Substitutions in an antibody Fv against a putative anti-sigma-factor antagonist

The target is a putative anti-sigma-factor antagonist family protein from Alphaproteobacteria: MSITLSVQSAGNVATVVVRGALTSDTQTAFKQQVEPVLSNPSVSKIKLDFSGLQSIEAASSGMLMFLSATAKSKNKSLGVSNANQQVLAVMHKANLGKVLEIA

The starting Fv is: VH: QVQLVQSGAEVKKPGSSVKVSCKASGYISSLDLINWVRQAPGQGLEWMGWILLAFGFTYYNPKFKGRVTITADKSTSTAYMELSSLRSEDTAVYYCARGDLGDDDFYWGQGTTVTVSS VL: DIVMTQSPDSLAVSLGERATINCRSSQSVLDSFGYNDLEWYQQKPGQPPKLLIYKASNRASGVPDRFSGSGSGTDFTLTISSLQAEDVAVYYCFHDGPFTLTFGGGTKVEIK

H: and L: mark the antibody's heavy and light chains, and residues without a prefix belong to the target. Numbering is sequential along each chain. All structures and binding effects here come from computed models of the complex, with nothing measured.

The site is mostly helical. At the start, the heavy chain covers the stretch from Ala59 to Ala69, including Met65 and Phe66, while CDR-H3 reaches the loop residue Asn95. The light chain sits mainly over the segment from Met91 to Ile102, which includes Gly97 and Lys98. Each design is built on and compared with the best so far, the incumbent.

The first design makes L:D96N in CDR-L3, where the aspartate forms a salt bridge with Lys98. Here the substitution raises predicted binding, and the design becomes the incumbent. L:Asn96 hydrogen-bonds to Lys98, and H:Tyr59 gains a contact with Lys72. With L:Asp31 and L:Asp37 already beside Lys98, a neutral partner may be sufficient and cheaper to remove from water.

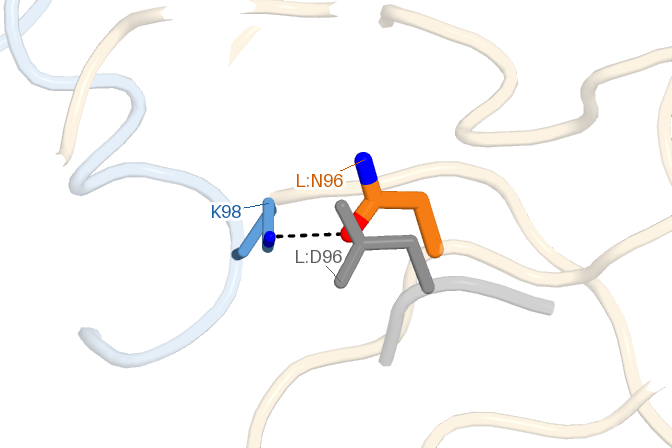
L:D96N is shown with the old side chain in gray, the new one in orange and target Lys98 in blue. Throughout, dashed lines are the polar contacts of just the one model drawn; a bond that most other predictions lack is treated as absent in the text.

H:S30D changes a CDR-H1 serine that has no consistent target contact in the incumbent. There is reason to expect that it makes binding neither stronger nor weaker, so the serine stays. H:Asp30 only grazes Ala59, which offers its charge no partner.

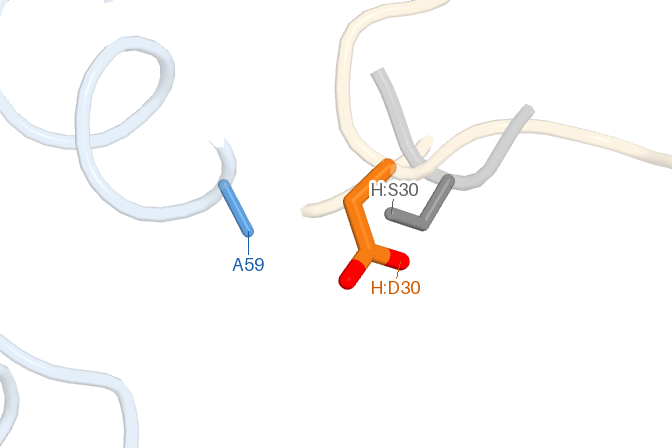
H:S30D is shown beside target Ala59.

H:D100V replaces a CDR-H3 aspartate that makes no lasting contact with the target. Bottom line on this substitution: predicted binding unaffected, and it is not kept. The valine does not engage the target either. Nearby H:Gly102 gains a backbone-to-backbone hydrogen bond with Ala94, apparently without net benefit.

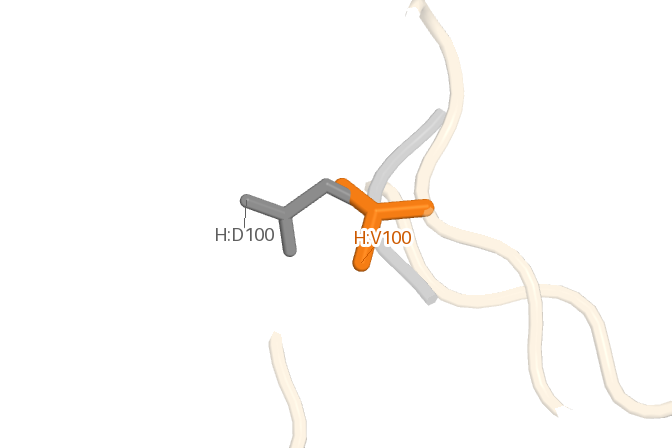
H:D100V is shown with no target residue close enough to draw.

In the same loop, H:G102D adds a side chain where glycine brushes Lys93, Ala94 and Asn95. Modelled binding strength seems level with the incumbent, which stays. H:Asp102 rests against Lys93 without forming a salt bridge, which may be why the opposite charges bring no gain.

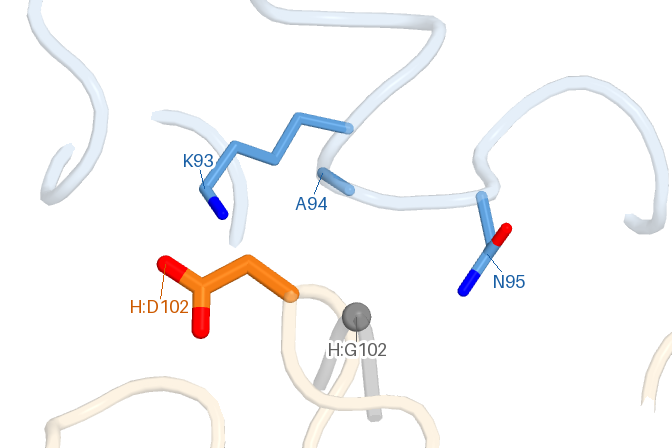
H:G102D is shown with target Lys93, Ala94 and Asn95.

H:F57Y adds a hydroxyl to a CDR-H2 ring that lies against Phe66 and Ala69. Here the substitution lowers predicted binding and is dropped. H:Tyr57 keeps Phe66 but loses Ala69. The polar hydroxyl probably fits this nonpolar patch poorly and shifts the ring.

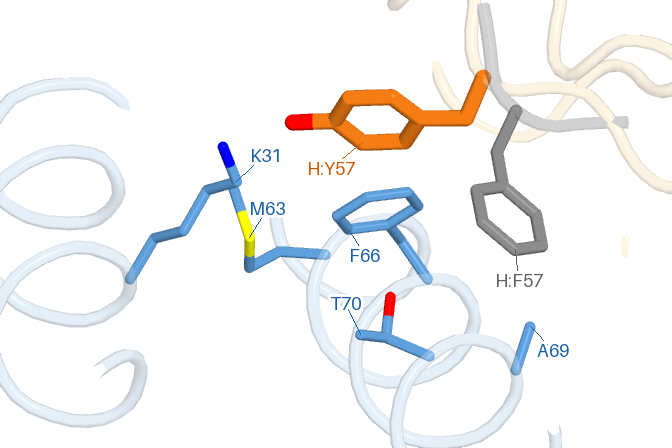
H:F57Y is shown with target Lys31, Met63, Phe66, Ala69 and Thr70.

H:L101S replaces the CDR-H3 leucine that sits against Met65. There is reason to expect that it makes binding weaker, so the leucine stays. The serine loses Met65 and only skims Lys93 and Asn95, while L:Ser32 loses its side-chain hydrogen bond to the Gly97 backbone. A small polar group presumably cannot cover the methionine as leucine does.

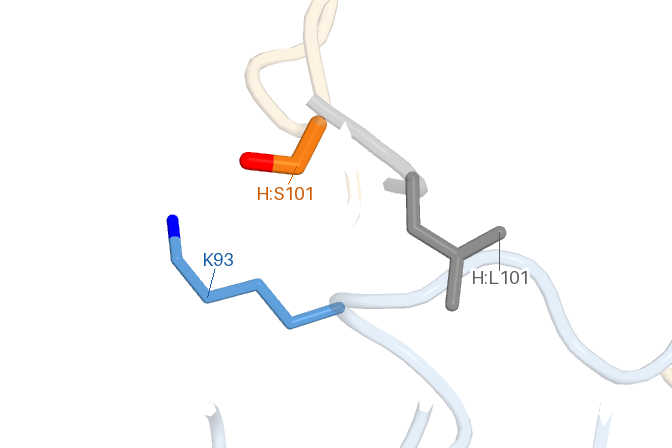
H:L101S is shown near target Lys93, with the old binder laid onto the new pose.

H:Y59D puts an acid in place of the CDR-H2 tyrosine that leans on Lys72. Bottom line from the prediction: far poorer binding, and the incumbent stands. H:Asp59 finds no stable contact, and H:Trp50 comes off Met65. Aspartate looks complementary to lysine, but it is probably too short here, and the ring may also help position the tryptophan.

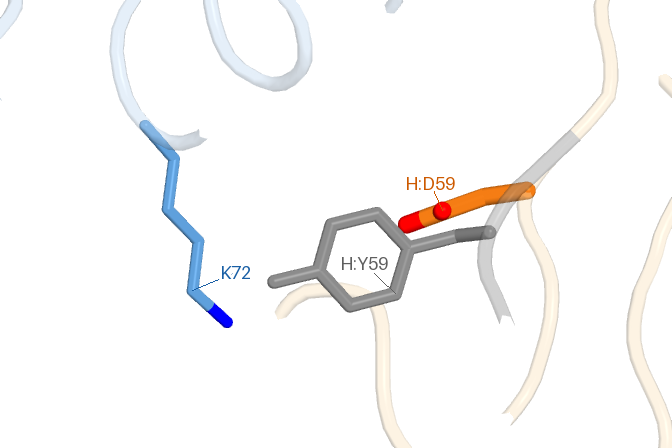
H:Y59D is shown with target Lys72.

H:Y59R swaps the same tyrosine on Lys72 for a long, positive side chain. Predicted binding strength seems far lower than for the incumbent, so the tyrosine stays. The Fv adopts a different pose, in which the arginine barely reaches Lys98. Repulsion from Lys72 could contribute, but since both charges fare badly, loss of the ring is the simpler explanation.

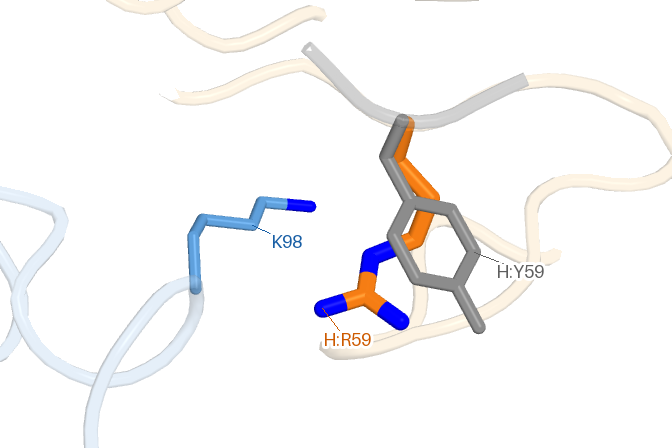
H:Y59R is shown near target Lys98, with the old binder laid onto the new pose.

L:N96S shortens the asparagine that hydrogen-bonds to Lys98. Here the substitution keeps computed binding steady, and asparagine is retained. Serine also hydrogen-bonds to the lysine, supporting the idea that a small, neutral polar group is enough.

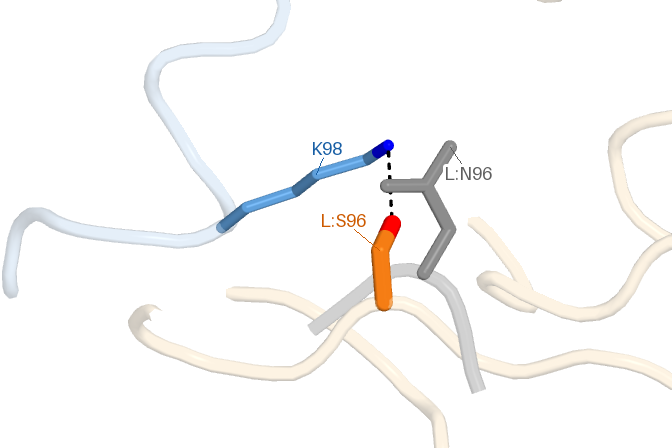
L:N96S is shown with target Lys98.

H:F55Y adds a hydroxyl to the CDR-H2 ring covering Gly62, Met63 and Phe66. There is reason to expect that it makes binding stronger, and it joins L:D96N in the incumbent. H:Tyr55 keeps those contacts and hydrogen-bonds to Gln27 and the Met63 backbone. Elsewhere, H:Ser30 bonds to the Gly62 backbone, H:Leu31 meets Gly62 and H:Leu101 settles against Asn95, while L:Lys55 loses its hydrogen bond to Asn95. Unlike the hydroxyl on H:Tyr57, this one finds partners, though the surrounding adjustments may share in the gain.

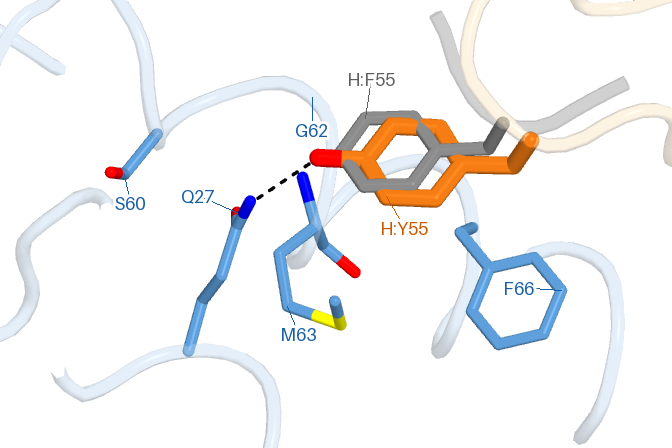
H:F55Y is shown with target Gln27, Ser60, Gly62, Met63 and Phe66.

L:T100S removes a methyl group from a CDR-L3 threonine with no regular target contact. Bottom line on this substitution: improved predicted binding, so it is carried forward. The serine also stays off the target. L:Lys55 regains its bond to Asn95, and L:Pro98 now touches Lys98. Meanwhile H:Leu101 loses a contact with Lys98, and two side chains give up hydrogen bonds, L:Ser32 to the Gly97 backbone and L:Asn96 to Lys98. The loop may settle differently, but these mixed changes do not clearly explain the gain.

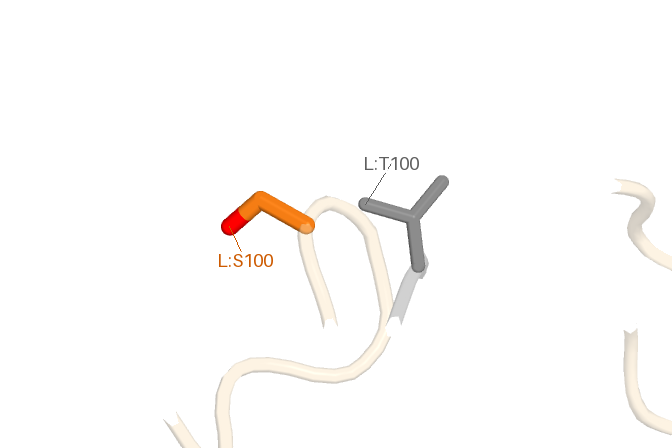
L:T100S is shown with no target residue near enough to draw.

H:Y55D replaces the tyrosine that covers Gly62, Met63 and Phe66 and bonds to the Met63 backbone. Computed binding strength seems far lower than for the incumbent, and the design is discarded. Aspartate keeps only the Phe66 contact. It likely leaves much of the patch uncovered while putting a charge against a nonpolar surface.

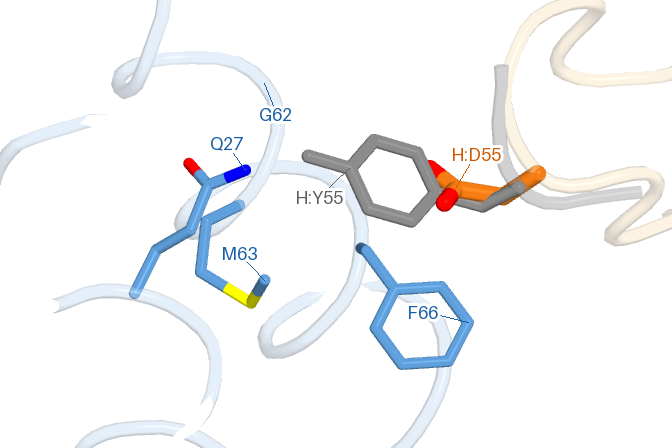
H:Y55D is shown with target Gln27, Gly62, Met63 and Phe66.

H:Y55F takes the hydroxyl back off that tyrosine, which in this incumbent bonds to the Met63 backbone but no longer to Gln27. Here the reversal keeps predicted binding steady, and tyrosine stays. Phenylalanine loses the hydrogen bond but still covers Gly62, Met63 and Phe66. The ring therefore appears to do most of the work, and the hydroxyl's earlier advantage may depend on context.

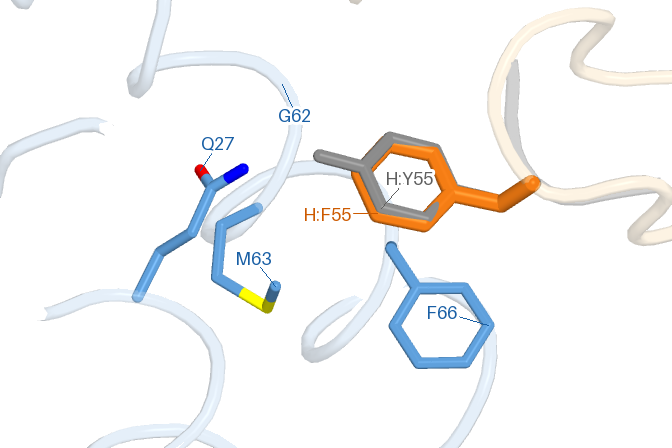
H:Y55F is shown with target Gln27, Gly62, Met63 and Phe66.

L:F33L changes the CDR-L1 phenylalanine nestled among Met91, His92, Gly97 and Ile102. There is reason to expect that binding becomes neither stronger nor weaker, so the incumbent holds. Leucine keeps all of these but Met91. H:Leu31 picks up Ser61, and L:Ser32 trades packing against Gly97 for a hydrogen bond to its backbone. A smaller hydrophobic side chain seems adequate here.

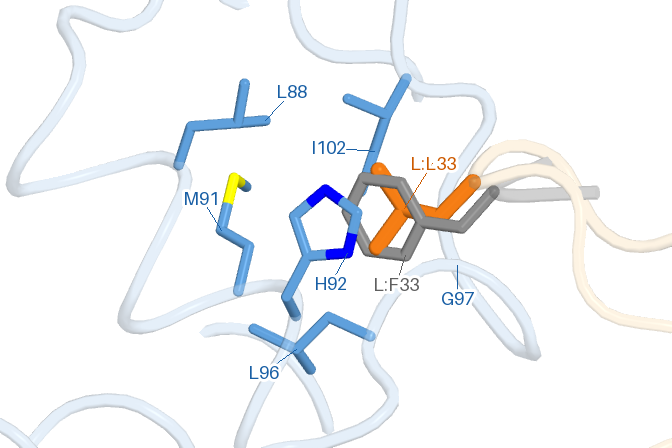
L:F33L is shown with target Leu88, Met91, His92, Leu96, Gly97 and Ile102.

L:S32N alters the neighboring serine, which touches Gly97 and Ile102, pairs backbone to backbone with Gly97 and hydrogen-bonds to the Leu100 backbone. Predicted binding strength seems level with the incumbent, so serine remains. Asparagine preserves those bonds, adds one to the Gly97 backbone and exchanges Ile102 for Leu100 and Glu101, while H:Tyr59 loses Lys72. The gains and losses may simply cancel.

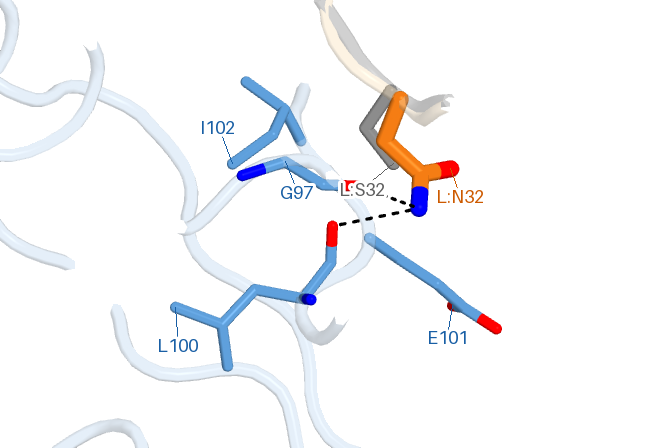
L:S32N is shown with target Gly97, Leu100, Glu101 and Ile102.

The best design overall is H:F55Y/L:D96N/L:T100S, which has a confidently modelled interface and is predicted to bind far better than the start: VH: QVQLVQSGAEVKKPGSSVKVSCKASGYISSLDLINWVRQAPGQGLEWMGWILLAYGFTYYNPKFKGRVTITADKSTSTAYMELSSLRSEDTAVYYCARGDLGDDDFYWGQGTTVTVSS VL: DIVMTQSPDSLAVSLGERATINCRSSQSVLDSFGYNDLEWYQQKPGQPPKLLIYKASNRASGVPDRFSGSGSGTDFTLTISSLQAEDVAVYYCFHNGPFSLTFGGGTKVEIK

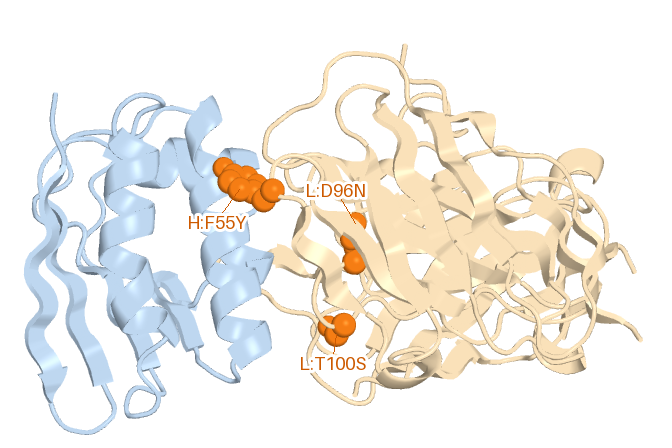
The final complex is shown with the target in pale blue, the binder in pale orange and the side chains that differ from the start as orange spheres.

Against this target, the predictions favor aromatic and hydrophobic cover along the helix from Gly62 to Lys72. That means H:Tyr55 or phenylalanine over Gly62, Met63 and Phe66, H:Phe57 on Phe66 and Ala69, H:Leu101 on Met65 and H:Tyr59 against Lys72. H:Trp50, H:Leu52 and L:Phe99 also line this helix, though they were never varied.

Around Gly97 and Lys98, the models favor serine or asparagine at L:32 to bond with the target backbone, phenylalanine or leucine at L:33, and a neutral asparagine or serine at L:96. Just off the interface, they prefer serine to threonine at L:100. They argue against aspartate at H:55, aspartate or arginine at H:59, a hydroxyl on the H:57 ring and serine at H:101, and they show no gain from adding an acid at H:30 or H:102 or removing one at H:100.